Engineer: This site sets greasy helical side chains among charged ones, so a binder has to cover the first kind without stranding the second. The target is a DUF721 domain-containing protein from unclassified Candidatus Melainabacteria, and the binder is a nanobody.

Target sequence: MESGRKNRKGVLTKIGDLIPVVRENLGLEKSFKITALKELWPLITNFEIAKYSQPAYFDNEKNLVIAVKSGALATELSMQKISILERLKEAIKNTDIDFKDIRFINRST

Starting binder: QVQLVESGGGLVQAGGSLRLSCAASGSTSINPPAGWYRQAPGKQRELVAAILRRGMTFYADSVKGRFTLSRDNAKNTVYLQMNSLKPEDTAVYYCNVQSGGEYWGQGTQVTVSS

Predicted starting complex, target first:
């Protein structure tokens, strides 16, 4: 009975090895979301903006935080916030990426 | 180094269709982020559609539902299917690929008449 049950069940012979993989995949999933947004950023803004800004992380209020290298650019991007948010939301609408709003932070260093 | 070859532009009547192709050659990564941009005379270049490494796509509101972006990874080619074309779609269309740097094609003219 052994061979038929092995094939039928699709038993995972390394269950103990799967727990770290599942945990690692969950961490990689968040990393993939930020990486996707970083890839999208220069495409929805422009080359000059993307030289000095990029998506960085999700905050505790489910906002996407955009790191910006100057206060002047942060102010300019804040004036375009609605347009930028619309483009981002449109791009991710059929994905598992979800966030409420965007915030710009100045990291001039 | 990456080289981009754009094709598929031309003259078409309103309501018609065109398919743009952007073939990448050289040292490209697998499934690089790519986009189609357009620039009409006297206007700024704008993003029309984009596709990311994992296949997520983006469309400008002005083309949503009419344009479809797809990729053939085996050929390193990105396609923009343009349906229900309007005169306001008339522009030079540029391919952009983000593969270890930013690369642009030379542009292909799309002209939509009457």
């Amino acid at each position: 009975m052994e061979s038929g049950r092995k094939n039928r069940k699709g038993v995972l012979t390394k269950i103990g090895d799967l727990i770290p993989v599942v945990r690692e995949n969950l961490g990689l999933e968040k990393s993939f979301k930020i990486t996707a947004l970083k890839e999208l950023w220069p495409l929805i803004t422009n080359f000059e903006i993307a030289k000095y800004s990029q998506p960085a992380y999700f905050d505790n209020e489910k906002n996407l935080v955009i790191a910006v290298k100057s206060g002047a650019l942060a102010t300019e991007l804040s004036m375009q916030k609605i347009s930028i948010l619309e483009r981002l939301k449109e791009a991710i609408k059929n994905t598992d990426i979800d966030f409420k709003d965007i915030r710009f932070i100045n990291r001039s260093t | 180094q990456v080289q981009l070859v754009e094709s598929g532009g031309g003259l078409v009547q309103a309501g018609g269709s065109l398919r743009l192709s952007c073939a990448a050659s050289g040292s490209t990564s697998i499934n690089p982020p790519a986009g189609w941009y357009r620039q009409a005379p006297g206007k700024q270049r704008e993003l029309v559609a984009a596709i990311l490494r994992r296949g997520m796509t983006f469309y400008a509101d002005s083309v949503k539902g009419r344009f479809t972006l797809s990729r053939d990874n085996a050929k390193n080619t990105v396609y923009l299917q343009m349906n229900s074309l309007k005169p306001e779609d008339t522009a030079v269309y540029y391919c952009n690929v983000q593969s270890g740097g930013e690369y642009w094609g030379q542009g292909t003219q799309v002209t939509v008449s009457s």

Analyst: All structures and outcomes here are computed, and none is measured. Numbering runs sequentially along each chain, rather than by an antibody scheme. Each candidate is compared with the working design, the best so far.

Engineer: Suppose we change F to L at position 58, in CDR2, where the ring rests against target I44, R87 and A91. Would the binder become poorer?

Analyst: Yes, much poorer by prediction, with no reliable binding pose. Leucine is still hydrophobic, but probably cannot cover as much surface as the flat ring.

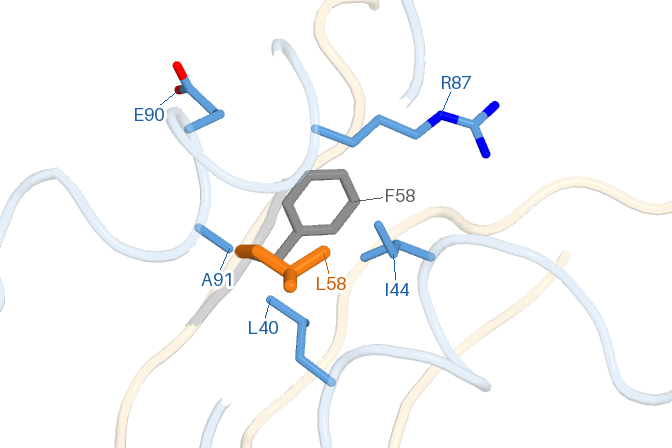
F to L at binder position 58, laid onto the earlier pose near target I44, R87 and A91, with the old side chain gray, the new one orange and target residues blue. The close-ups each come from a single predicted structure, whose polar contacts are dashed; some don't hold up in repeat predictions, and the text doesn't count them.

Engineer: L52, also in CDR2, touches target A36, E39 and L40. With L to Y at position 52, is binding tighter or looser?

Analyst: Far looser in the prediction, and the binder finds no convincing placement. A phenol ring may be too bulky this close to the helix.

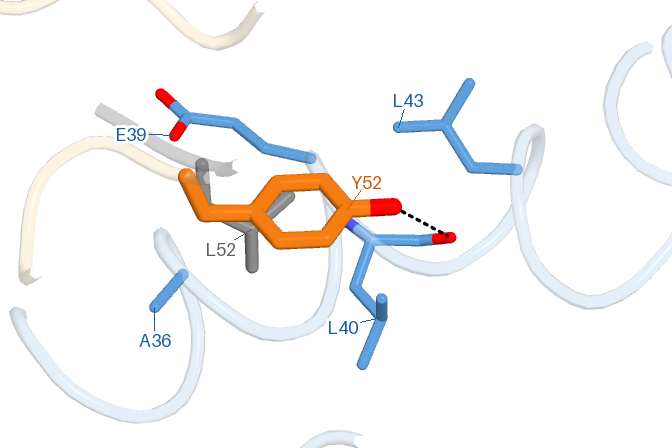
L to Y at binder position 52, with target A36, E39, L40 and L43.

Engineer: I'm thinking about P to Y at position 33, the CDR1 proline lying against target E39. Worth it?

Analyst: Probably not; binding is predicted to fall steeply, leaving no trustworthy pose. The change both adds bulk and removes proline's backbone restraint, and either could matter.

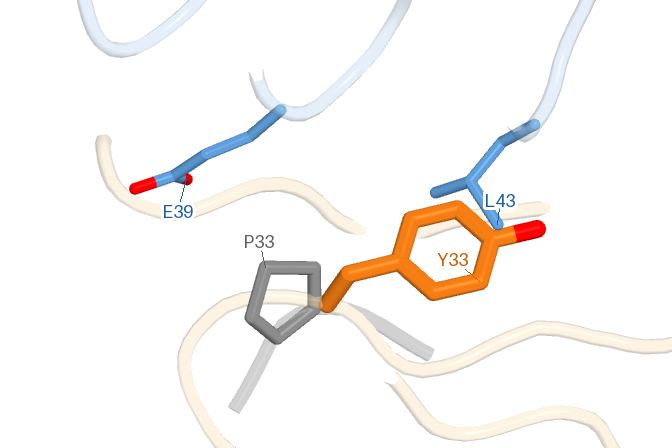
P to Y at binder position 33, laid onto the earlier pose beside target E39 and L43.

Engineer: R54 in CDR2 leans on target F32. Will R to K at position 54 let the binder engage more strongly?

Analyst: Yes, it is predicted to, and this becomes the working design. The lysine only grazes F32, but binder F58 gains target I92 and T95. Binder Q98 now meets target L43, while binder L47 loses it. The benefit may come from that resettling, since the lysine's own contact doesn't explain it.

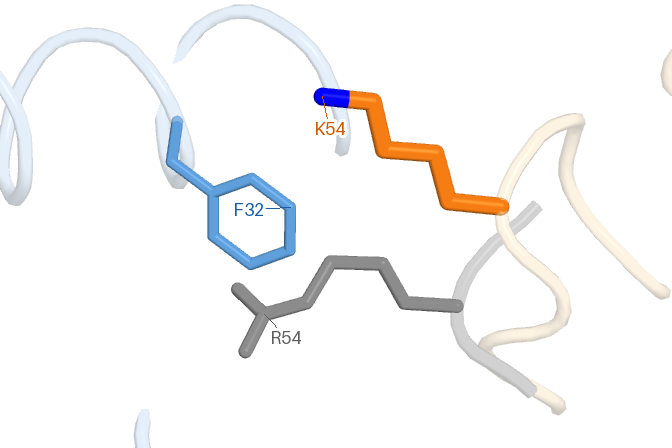
R to K at binder position 54, beside target F32.

Engineer: Next are M to F at position 56, Q to I at position 98 and G to M at position 101. M56 in CDR2 now just brushes target A36 and I97. In CDR3, Q98 lies against target P42 and L43, and G101 skims target F47. Is this candidate worse?

Analyst: Yes, it is predicted to be far worse, with no dependable pose. Added hydrophobic bulk may crowd the interface, but no single change can be blamed.

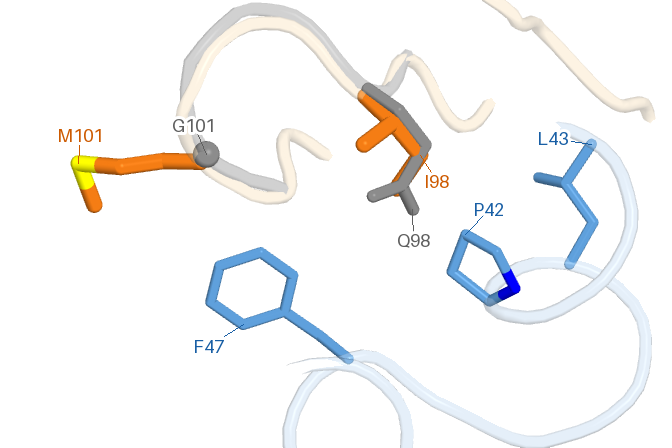
Q to I at binder position 98 and G to M at position 101, laid onto the earlier pose near target P42, L43 and F47.

Engineer: In the working design, F58 touches target L40, A91, I92 and T95. True or false: F to L at position 58 weakens this binder.

Analyst: True, predicted binding drops sharply and the pose is unresolved. The same result in both backgrounds suggests that this hydrophobic patch needs the ring's breadth.

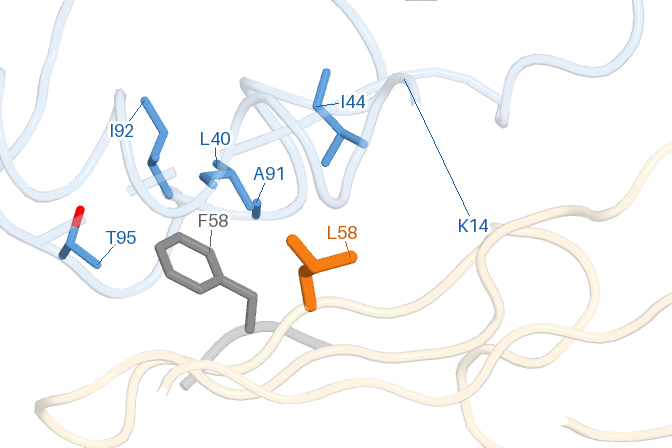
F to L at binder position 58, with target L40, I44, A91, I92 and T95.

Engineer: Suppose we change L to I at position 52, which now touches target A36 and E39. Would the binder be poorer?

Analyst: Yes, poorer in the prediction. Isoleucine keeps those contacts, but binder Q98 loses target L43. Branching nearer the backbone may alter how the binder sits in this background.

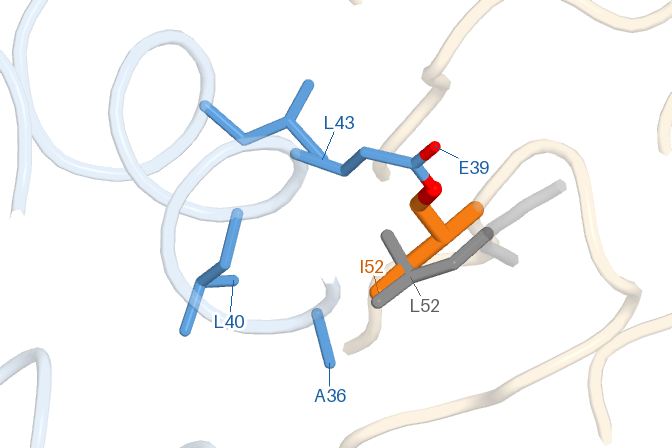
L to I at binder position 52, with target A36, E39, L40 and L43.

Engineer: With M to K at position 56, where methionine lightly touches target A36 and I97, is binding tighter or looser?

Analyst: Much looser, as modelled, and no credible pose emerges. The contacts don't explain why so light a touch matters; the charge may be poorly accommodated with the binder otherwise unchanged.

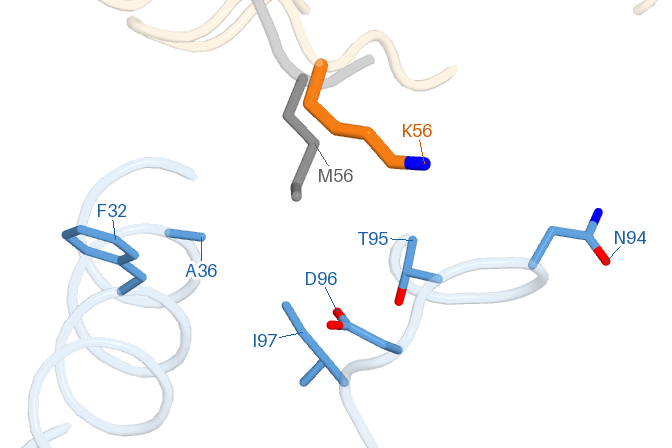
M to K at binder position 56, with target F32, A36, T95, D96 and I97.

Engineer: What about L to K at position 52, against target A36 and E39? Worth it?

Analyst: Probably not; a large loss is predicted, without a settled pose. Lysine could in principle pair with E39, but partly burying its charge against the helix probably costs more than that returns.

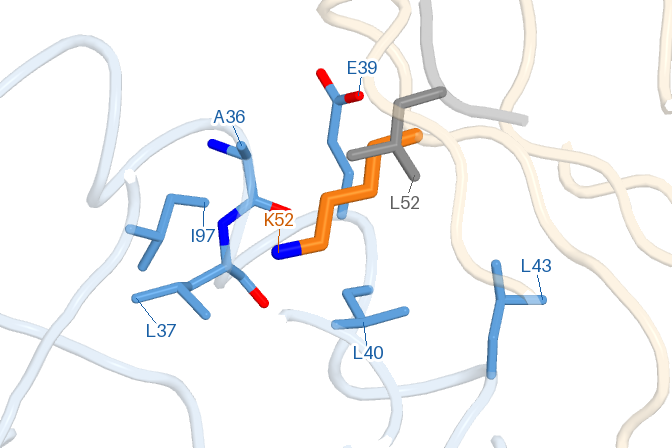
L to K at binder position 52, laid onto the earlier pose near target A36, E39 and L40.

Engineer: N96, at the base of CDR3, makes glancing contact with target L43. Will N to Q at position 96 strengthen engagement?

Analyst: No, it is predicted to weaken it. The glutamine holds no steady contact and the binder shifts. Binder L47 regains L43, but framework Y37 loses its hydrogen bond to the L43 backbone, and binder F58 leaves target I92 and T95. The extra methylene may nudge the binder off these anchors.

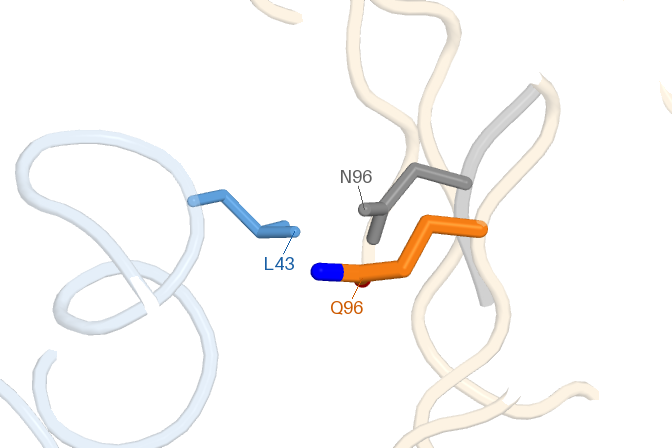
N to Q at binder position 96, near target L43.

Engineer: Take G to D at position 35, L to N at position 52 and R to S at position 53. G35 in CDR1 skims target L43, and L52 touches target A36 and E39. R53 in CDR2 holds E39 through a salt bridge and a backbone hydrogen bond. Is this candidate worse?

Analyst: Yes, far worse by prediction, and it cannot be placed reliably. Serine cannot make that salt bridge, and the other changes put polar groups near hydrophobic surface. Any of these could contribute.

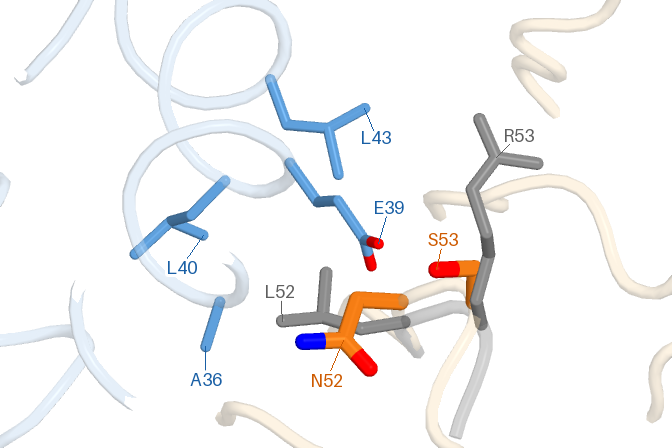
L to N at binder position 52 and R to S at position 53, laid onto the earlier pose near target A36, E39 and L40.

Engineer: True or false: P to F at position 33, against target E39, weakens the binder.

Analyst: True, the predicted loss is large, with no clear pose. Phenylalanine fares like tyrosine, so the hydroxyl is unlikely to be the problem. Ring bulk or the missing proline is more plausible.

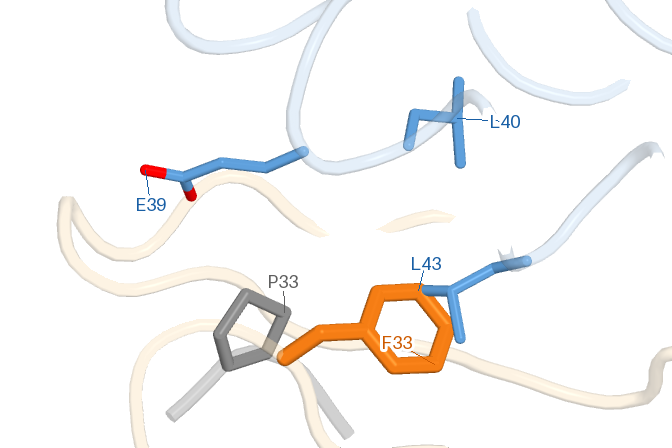
P to F at binder position 33, laid onto the earlier pose near target E39, L40 and L43.

Engineer: Suppose we combine L to I at position 52, M to K at position 56 and Y to F at position 59. Within CDR2, L52 touches target A36 and E39, M56 brushes target A36 and I97, and Y59 grazes target E90 and A91. Would the binder be poorer?

Analyst: No, it is predicted to be far better, and it becomes the working design, retaining K54. I52 and F59 keep their predecessors' contacts, while K56 forms a salt bridge with target D96 and lies against I97. Binder F58 trades target T95 for I97, and framework K64 gains a hydrogen bond to the backbone of target K93.

The changes at 52 and 56 each lower predicted binding alone, and the change at 59 has no separate test, so the credit belongs to the combination. Together they may seat CDR2 so that the lysine can reach its partner.

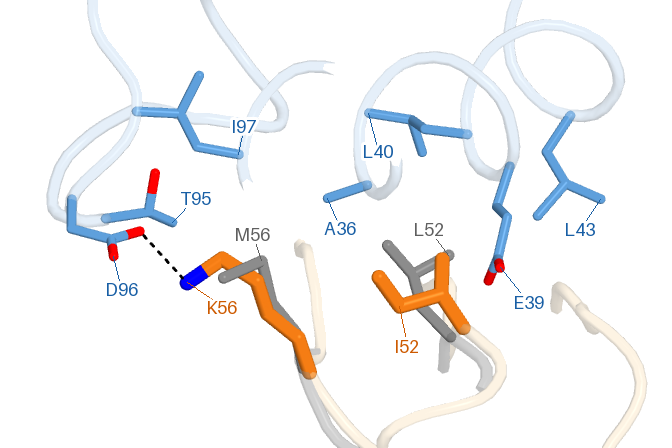
L to I at binder position 52 and M to K at position 56, with target A36, E39, D96 and I97.

Engineer: A34 in CDR1 just reaches target L43. With A to V at position 34, is binding tighter or looser?

Analyst: Neither; it is predicted to be about the same, so alanine stays. Valine also only grazes L43, although binder L47 regains contact there. This position seems to contribute little directly.

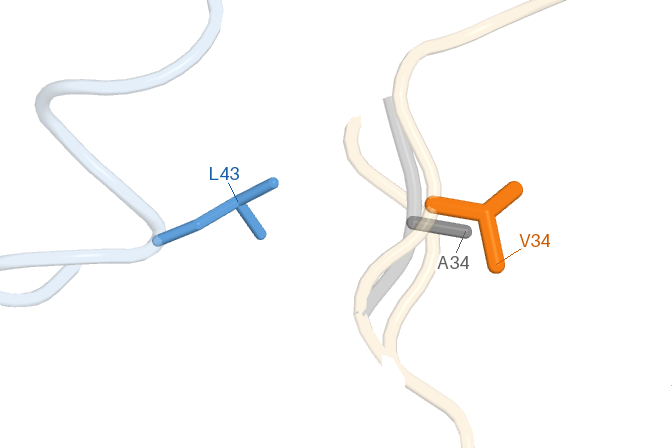
A to V at binder position 34, near target L43.

Engineer: I'm considering Q to N at position 98, which rests against target P42 and L43. Worth it?

Analyst: Probably not; predicted binding falls a long way and the pose becomes uncertain. Asparagine keeps the amide but shortens its stalk, so the glutamine's reach may be what counts.

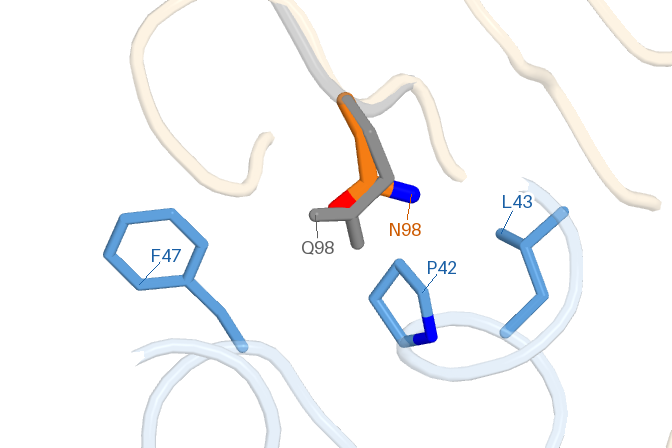
Q to N at binder position 98, laid onto the earlier pose near target P42, L43 and F47.

Engineer: Now P to K at position 33, F to V at position 58 and Q to V at position 98. On the target, P33 touches E39, F58 covers L40, A91, I92 and I97, and Q98 meets P42 and L43. Will this candidate engage more strongly?

Analyst: No, far less strongly in the prediction, with no believable pose. Each position is already sensitive to a lone change, and both valines shorten contacting side chains, but their shares cannot be separated.

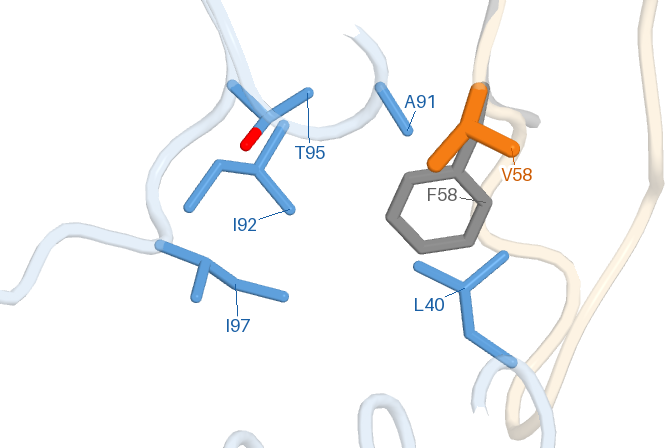
F to V at binder position 58, laid onto the earlier pose near target L40, A91, I92 and I97.

Engineer: Consider P to N at position 33, I to H at position 52 and E to V at position 102. P33 touches target E39, I52 touches target A36 and E39, and E102 in CDR3 lies against target F47. Is this candidate worse?

Analyst: Yes, it is predicted to be much worse, and no placement is convincing. Losing the proline and putting a polar ring against the helix are both plausible causes. The effect of the valine alone is unknown.

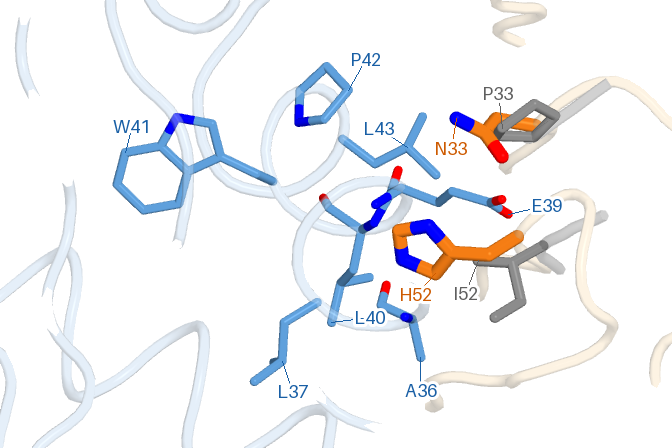
I to H at binder position 52 and P to N at position 33, laid onto the earlier pose near target A36, E39 and L40.

Engineer: Which design is best overall?

Analyst: The one carrying R to K at position 54, L to I at position 52, M to K at position 56 and Y to F at position 59. It is predicted to bind far better than the start, with moderate confidence in the modelled interface.

Final binder: QVQLVESGGGLVQAGGSLRLSCAASGSTSINPPAGWYRQAPGKQRELVAAIIRKGKTFFADSVKGRFTLSRDNAKNTVYLQMNSLKPEDTAVYYCNVQSGGEYWGQGTQVTVSS

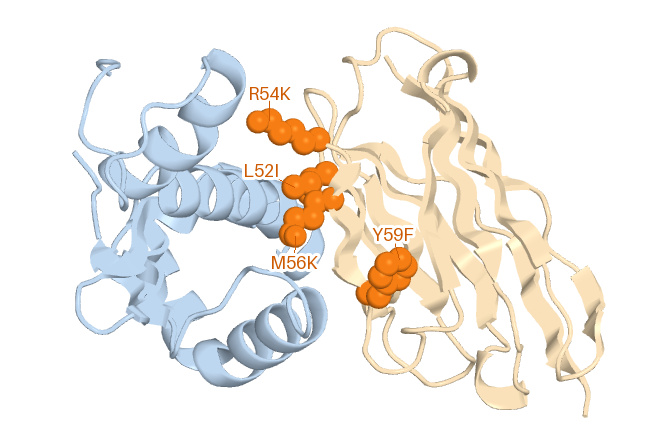
The whole final complex, with the target pale blue, the binder pale orange and side chains that differ from the start as orange spheres.

Engineer: What does this target want from a binder?

Analyst: The predictions favor a close fit to its helices, with charge pairs alongside. On the binder, that means phenylalanine at 58 over target L40, A91, I92 and I97, glutamine at 98 reaching target P42 and L43, and proline at 33 beside target E39. Position 52 suits a medium aliphatic side chain. Lysine is preferred to arginine at 54, and lysine at 56 pairs with target D96, though it is favored only in company with binder I52 and F59.

The modelled interface also uses binder R53 against target E39, binder Y37 at target L43, binder D61 and K64 at target E90 and K93, and binder E102 against target F47, though none is tested alone.

The predictions argue against aromatic rings at binder position 33, tyrosine or lysine at 52, shrinking 58 or 98, and lengthening 96. They also caution that a change unfavorable alone can belong to a favorable combination.